The target is a cupin domain-containing protein from Actinopolymorpha.

Target sequence: MSVFVTRIEEVAADENDRRTIWRLLNSSTVPDLTTANAGIVSYRPRPEGAPPAELGGAHDFPEFYYVVSGKGVVAGPDGEATISEGDSFLIQAGTPHSIWSTADEPVTTFYVALRGR

Starting binder sequence: SDIEVDDDQFAAIALAFRKYHAADPGLSNEKKARLVARDFEKKFGIPAEEMYPSVLRLVRSFARAQARREARQ

The predicted pose of the binder on its target:
Amino acid sequence: MSVFVTRIEEVAADENDRRTIWRLLNSSTVPDLTTANAGIVSYRPRPEGAPPAELGGAHDFPEFYYVVSGKGVVAGPDGEATISEGDSFLIQAGTPHSIWSTADEPVTTFYVALRGR
Amino acid sequence: SDIEVDDDQFAAIALAFRKYHAADPGLSNEKKARLVARDFEKKFGIPAEEMYPSVLRLVRSFARAQARREARQ
Repeated sequence: MSVFVTRIEEVAADENDRRTIWRLLNSSTVPDLTTANAGIVSYRPRPEGAPPAELGGAHDFPEFYYVVSGKGVVAGPDGEATISEGDSFLIQAGTPHSIWSTADEPVTTFYVALRGR
Repeated sequence: SDIEVDDDQFAAIALAFRKYHAADPGLSNEKKARLVARDFEKKFGIPAEEMYPSVLRLVRSFARAQARREARQ
């Protein structure tokens, strides 16, 4: 089969306090897919009074993002950038980062992680 | 709290869940999570007891997703 469709309502959510990930296209949904992963991530707002954002771990591959809805911030070692619906951004391999919503609603993104292996 | 998994680890858990669900759909989520956590330890080396709470959370999420797929049929 050469065309694969994944329905987000049929995919298990991977949720914690900060975000929910729906991993839509990966080796568990597309047999033998090793070159990329793709999905949807919704990032929740930071609680009022939260300490300054700590940067998360870095990946050894780049991730491309498209903002599906909402608005927020992406933070890296060199500072923060605002993001909103329709924006695209790149997190290069090896870059610690953190993402959160700046509104009451989550910021929702579509991501592609380029594994290249 | 729960141990986060990367994409490869998540895919392994997803595939193991589907295997055990297909073999016995009537197994409880707790029993499936024990089996999946043992498979995970064999593959990634993290003790199954340490992973079990995180695996159980994901197994519950997979079970809900499976039920949604079955309701569409």

All structures and binding outcomes here are computed predictions, not measurements.

## Step 1: I46->V

Binder I46 lies in a loop and has no steady target contact. In terms of predicted binding, I46->V is neither a gain nor a loss relative to the baseline, the best design so far. Valine makes no steady contact either, and the starting design is kept.

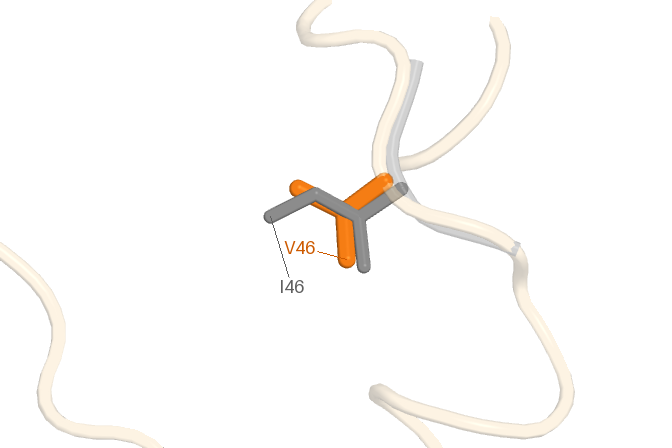
I46->V, with the old side chain gray and the new one orange; target residues, blue in close-ups, are too distant to appear. Each close-up shows one of several predicted models, with close polar atoms joined by dashes; the discussion ignores those that don't recur across predictions.

## Step 2: S61->K

Binder S61, in helix 3, hydrogen-bonds to the backbone of target A13. The S61->K variant is predicted to bind much less strongly. Lysine only grazes target A12 and A13, and binder D7 and L58 lose their packing. A short hydroxyl side chain likely suits this close backbone approach better than a long, charged one.

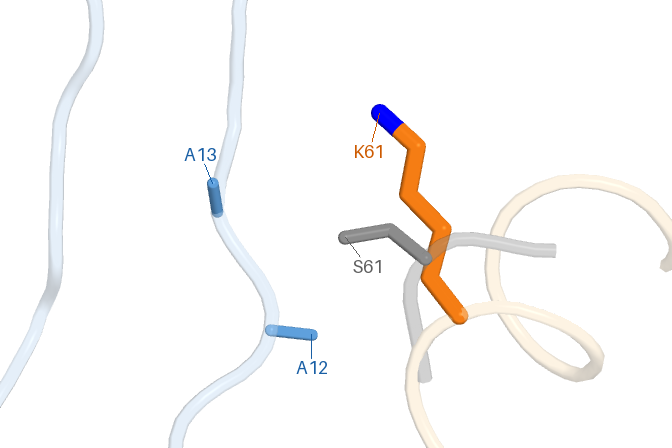
S61->K with target A12 and A13.

## Step 3: L58->S

Binder L58, also in helix 3, packs against target D14. The predicted outcome of L58->S is a loss of binding. Serine holds no steady contact, presumably because it is too short to reach.

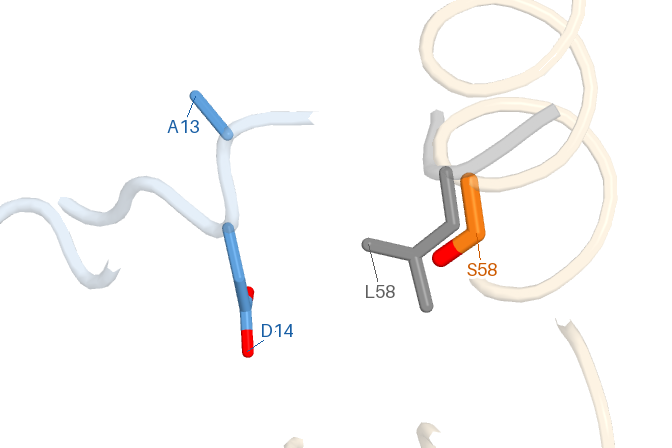
L58->S with target A13 and D14.

## Step 4: E4->L

Binder E4, in the N-terminal loop, hydrogen-bonds to target N16 and forms a salt bridge with target R19. For E4->L, the predicted binding verdict is strongly unfavorable. Leucine only brushes these residues and can form neither bond, which likely explains the loss.

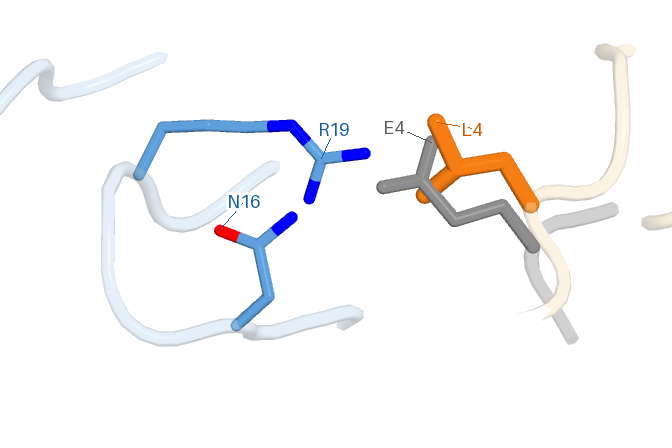
E4->L with target N16 and R19.

## Step 5: R18->K

Binder R18, in helix 1, hydrogen-bonds to the backbone of target S28. In terms of predicted binding, R18->K is level with the baseline. Lysine hardly reaches S28, suggesting that this bond contributes little. The mutation is not kept.

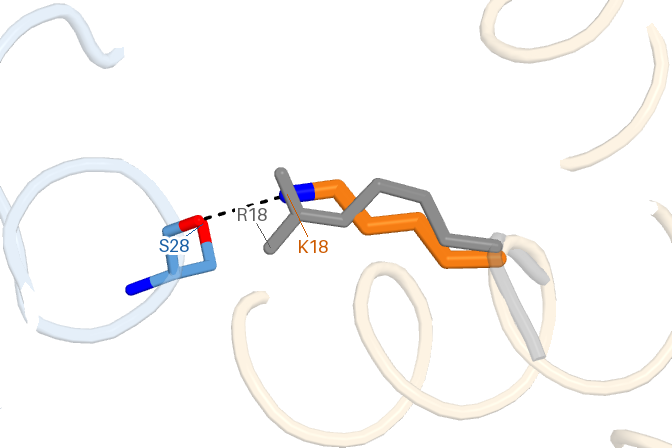
Binder R18->K with target S28.

## Step 6: A65->V

Binder A65, in helix 3, packs against target V11 and A12. The A65->V variant is predicted to bind more strongly, and becomes the baseline. Valine rests on target E10 and A12. Elsewhere, the binder's V5 backbone hydrogen-bonds to target R23, binder D7 packs on that arginine, and binder D6 pairs with target R115. Binder D7 loses its bond to target N37, and binder R68 and R69 lose packing. The gain may reflect this resettling as much as the larger side chain.

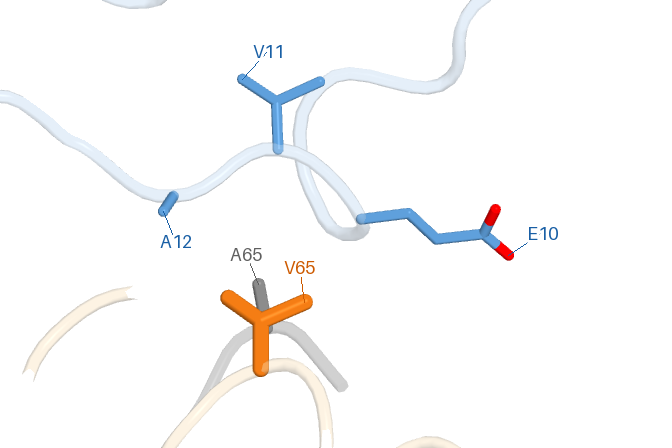
A65->V with target E10, V11 and A12.

## Step 7: F40->Y/F62->L/V65->A

Binder F40, in helix 2, has no steady target contact. In helix 3, F62 packs on target A12, and V65 on target E10 and A12. The predicted outcome is a gain in binding, and this variant becomes the baseline.

Y40 stays off the target, L62 keeps the A12 contact, and the restored A65 again covers V11 and A12. Binder R68 and R69 recover their packing on target E9 and E10, and R68 adds a hydrogen bond to the target V11 backbone. The smaller leucine may seat helix 3 better, but no single mutation can be credited.

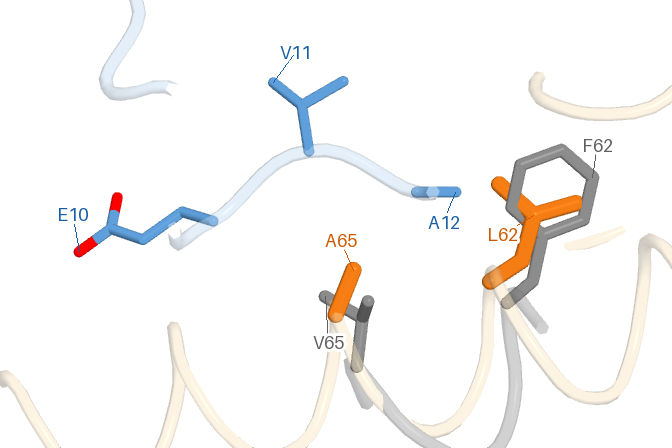
V65->A and F62->L with target E10, V11 and A12.

## Step 8: D6->L/F10->M/R69->F

Binder loop residue D6 now only grazes target R23, while F10 in helix 1 packs against it. Binder R69 packs on target E10 and hydrogen-bonds to its backbone. The predicted binding verdict is neutral, and the baseline stands. L6 remains peripheral, and M10 and F69 preserve the packing, although hydrogen bonds from positions 68 and 69 disappear. Retained packing may be enough here.

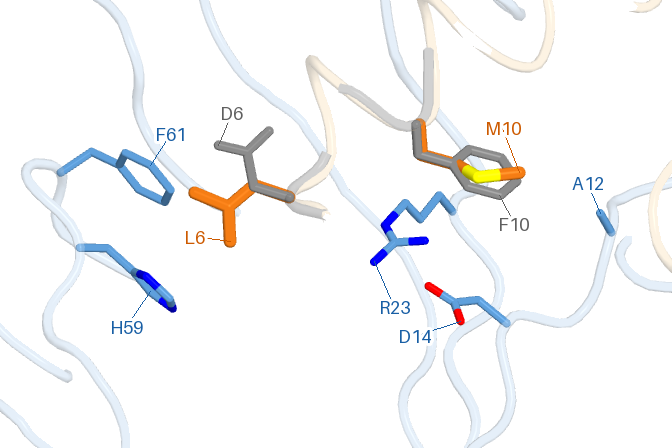
F10->M and D6->L with target A12, D14, R23, H59 and F61.

## Step 9: L58->R

Binder L58 packs against target D14. In terms of predicted binding, L58->R is neither a gain nor a loss, and it is not adopted. Arginine keeps the packing and adds a salt bridge to D14. Taken with the serine result, this suggests that reach matters more than charge.

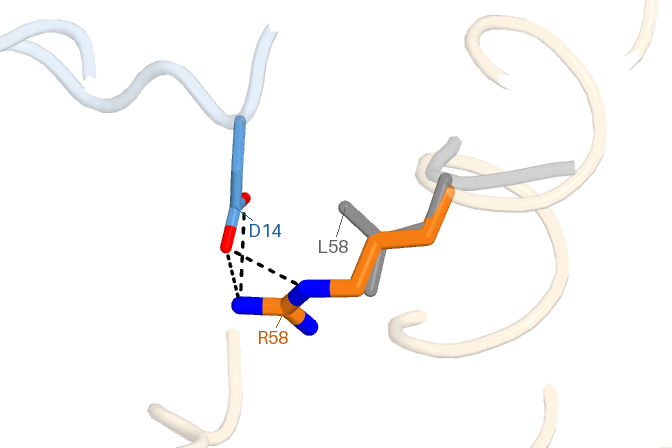
L58->R with target D14.

## Step 10: F10->W/A11->G/L62->Q

Binder F10 packs on target R23, A11 lightly touches target N26, S27 and S28, and L62 packs on target A12. This variant is expected to bind less strongly. W10 spreads across target A12, D14 and R23, and the other two positions keep their contacts, but binder A65 and R68 lose packing on target V11 and E9. The bulky tryptophan may displace helix 3, or glycine may loosen helix 1.

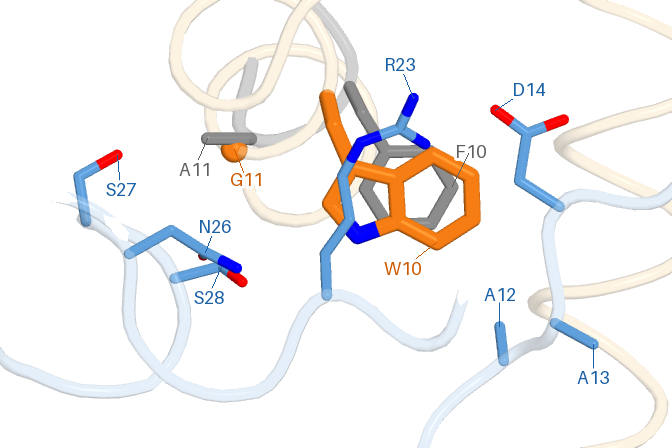
F10->W and A11->G with target A12 to D14, R23 and N26 to S28.

## Step 11: D7->S/A11->S/A65->N

Binder D7, in helix 1, packs among target R23, N37 and Y111, with a salt bridge to R23 and a hydrogen bond to Y111. Binder A11 skims target N26 to S28, and A65 packs on target V11 and A12. The predicted outcome is a loss of binding. S7 retains only the N37 packing. S11 hydrogen-bonds to target S28 and N65 to the target E10 backbone, but binder L15 and R18 release S28. Losing the aspartate's network is a plausible cause, though it is not isolated.

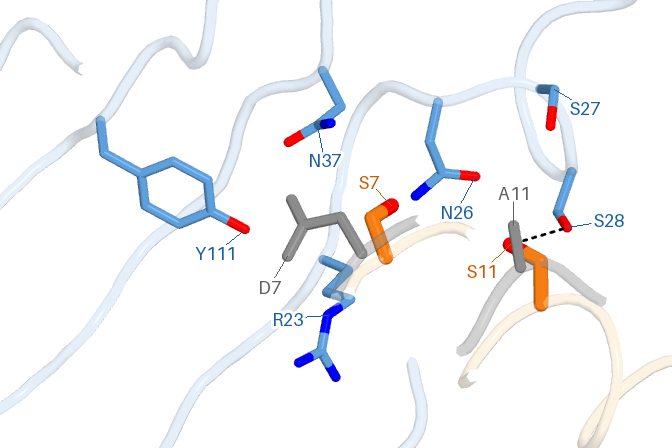
D7->S and A11->S with target R23, N26 to S28, N37 and Y111.

## Step 12: D7->W/D8->W/R68->M

Binder D7 engages target R23, N37 and Y111, and its neighbor D8 forms a salt bridge with target R115. Binder R68 hydrogen-bonds to the backbone of target E9 and V11. The predicted binding verdict is strongly unfavorable. Both tryptophans pack widely, including on target N37 and F61, but their positions lose the salt bridges. M68 scarcely meets E9, and binder E4 and V5 lose hydrogen bonds. Added bulk apparently cannot replace this whole set of polar contacts.

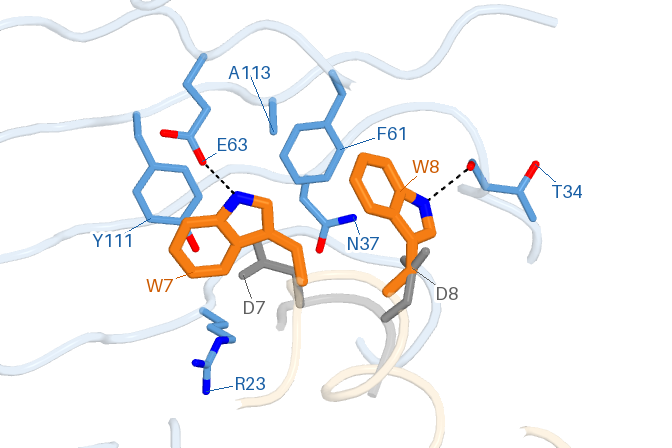
D7->W and D8->W with target R23, N37, F61, E63 and Y111.

## Step 13: D8->P/F10->R/A11->G

Binder D8 pairs with target R115, F10 packs on target R23, and A11 lies lightly against target N26 to S28. In terms of predicted binding, this variant is a long way behind the baseline. No reliable pose emerges, so its contacts are unknown. Proline and glycine could destabilize helix 1, and the new arginine could repel target R23.

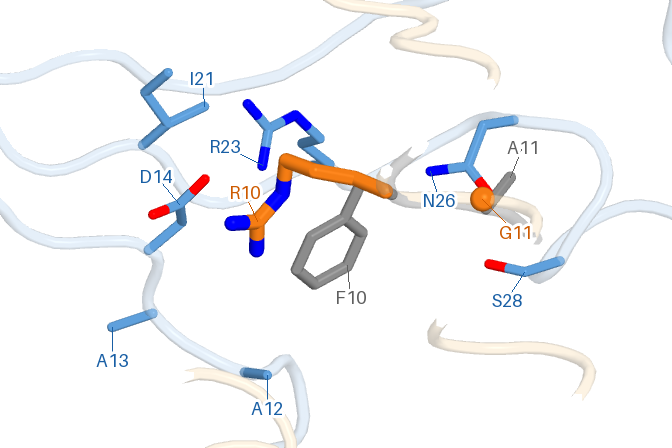
F10->R and A11->G, laid onto the baseline pose, with target A12 to D14, I21, R23, N26 and S28.

## Step 14: V5->R/D7->S/F10->Y

Binder V5, D7 and F10 meet target R23 through a backbone hydrogen bond, a salt bridge and packing, respectively. This variant is predicted to bind less strongly. The pose shifts: R5 has no steady contact, S7 engages only target N37, and Y10 still packs on R23. Binder E4 and R68 also lose hydrogen bonds. A weakened hold on R23 may be responsible.

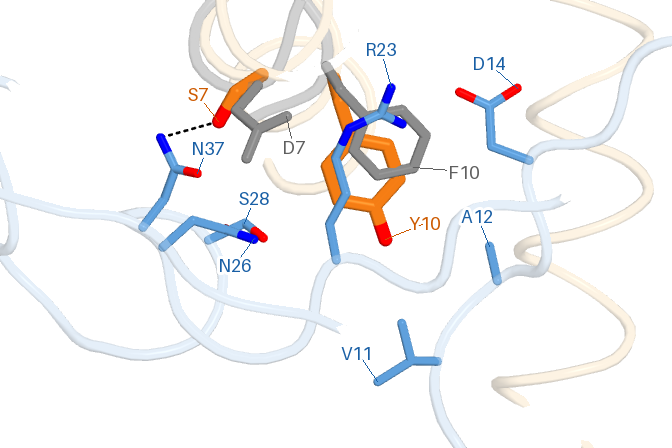
D7->S and F10->Y with target A12, D14, R23 and N37.

## Step 15: D6->H/D8->Y/A14->V

Binder D6 grazes target R23, D8 pairs with target R115, and A14 in helix 1 just reaches target S28. The predicted outcome is a large loss of binding. H6 and Y8 make only glancing contacts, V14 packs on S28, and binder R68 loses its bond to target V11. These changes do not clearly explain so large a drop.

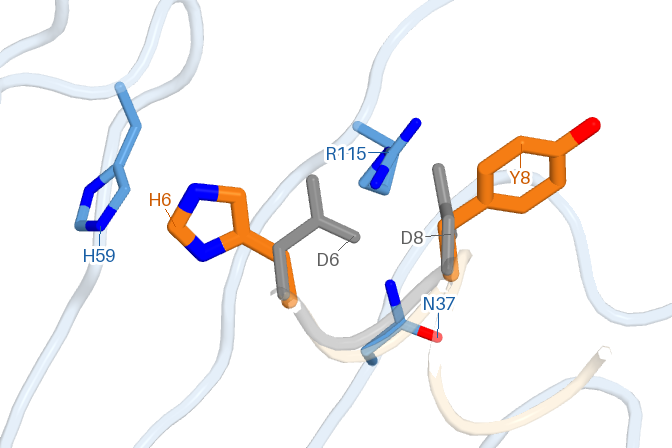
D8->Y and D6->H with target N37, H59 and R115.

## Step 16: S54->V

Binder S54, in helix 3, has no steady target contact. For S54->V, the predicted binding verdict is neutral, and the baseline is retained. Valine likewise stays clear of the interface.

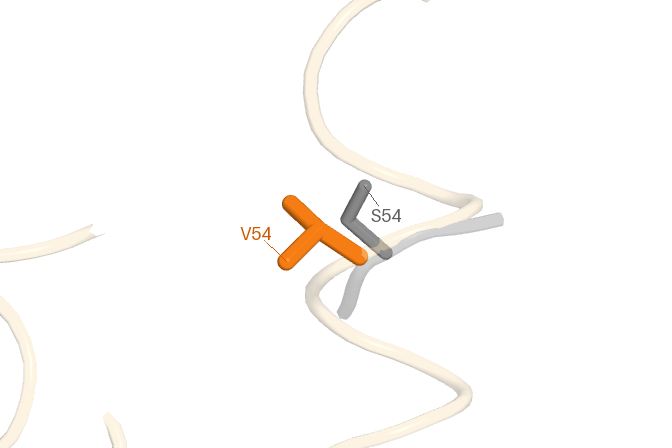
S54->V, with no target residue near enough to be drawn.

## Step 17: D8->W

Binder D8 forms a salt bridge with target R115. In terms of predicted binding, D8->W matches the baseline, which is kept. Tryptophan hydrogen-bonds to the target T34 backbone and packs on target A36, N37, F61, A113 and R115, apparently offsetting the lost salt bridge. The loss in step 12 therefore likely involves D7->W, R68->M or the combination.

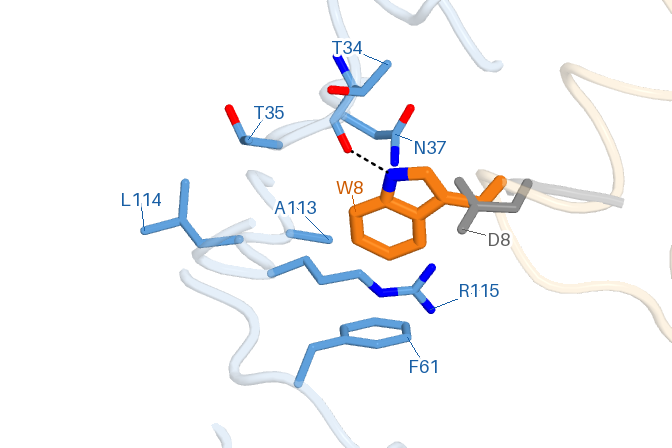
D8->W with target T34, N37, F61, A113 and R115.

## Step 18: V5->E

The backbone of binder V5 hydrogen-bonds to target R23. The V5->E variant is expected to bind much less strongly. Glutamate only grazes target H59, the backbone bond disappears, and binder E4 releases target N16 and R19. Since arginine here also accompanies a lost backbone bond, valine may help hold the loop in an extended shape.

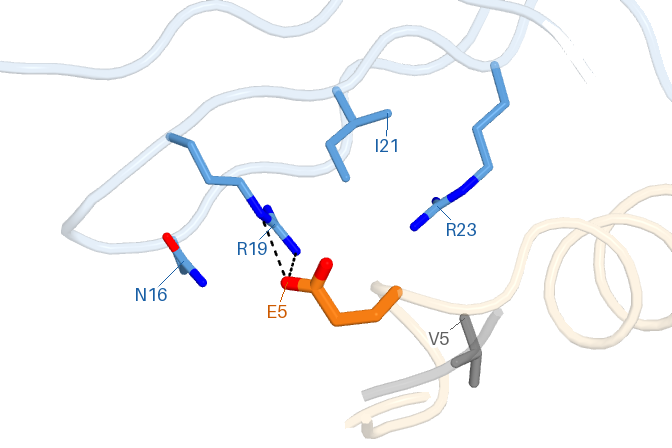
V5->E, with the old binder laid onto the new pose, beside target N16, R19, I21 and R23.

## Final design

The best design is that of step 7, which differs from the start only by F40->Y/F62->L. It is predicted to bind far more strongly, with a confidently modelled interface.

Final binder sequence: SDIEVDDDQFAAIALAFRKYHAADPGLSNEKKARLVARDYEKKFGIPAEEMYPSVLRLVRSLARAQARREARQ

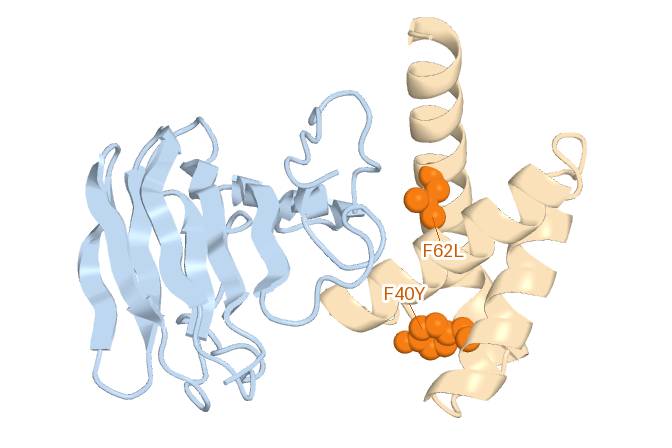
The final complex, with the target pale blue, the binder pale orange and side chains that differ from the start as orange spheres.

The predictions favor an acidic binder residue at position 4, facing target N16, R18 and R19, followed by a valine whose backbone meets target R23. Binder D7 and F10 also engage R23, and every variant lacking D7 is predicted to fare worse, although neither position is changed alone. Binder position 8 accepts either aspartate or tryptophan near target R115.

Along target E9 to D14, the predictions favor a binder helix with a side chain long enough to pack at 58, serine at 61, compact nonpolar residues at 62 and 65, and an arginine at 68 that reaches the target backbone. They argue against removing the charge at 4, adding charge at 5, shortening 58 or placing lysine at 61, and more tentatively against proline or glycine in helix 1.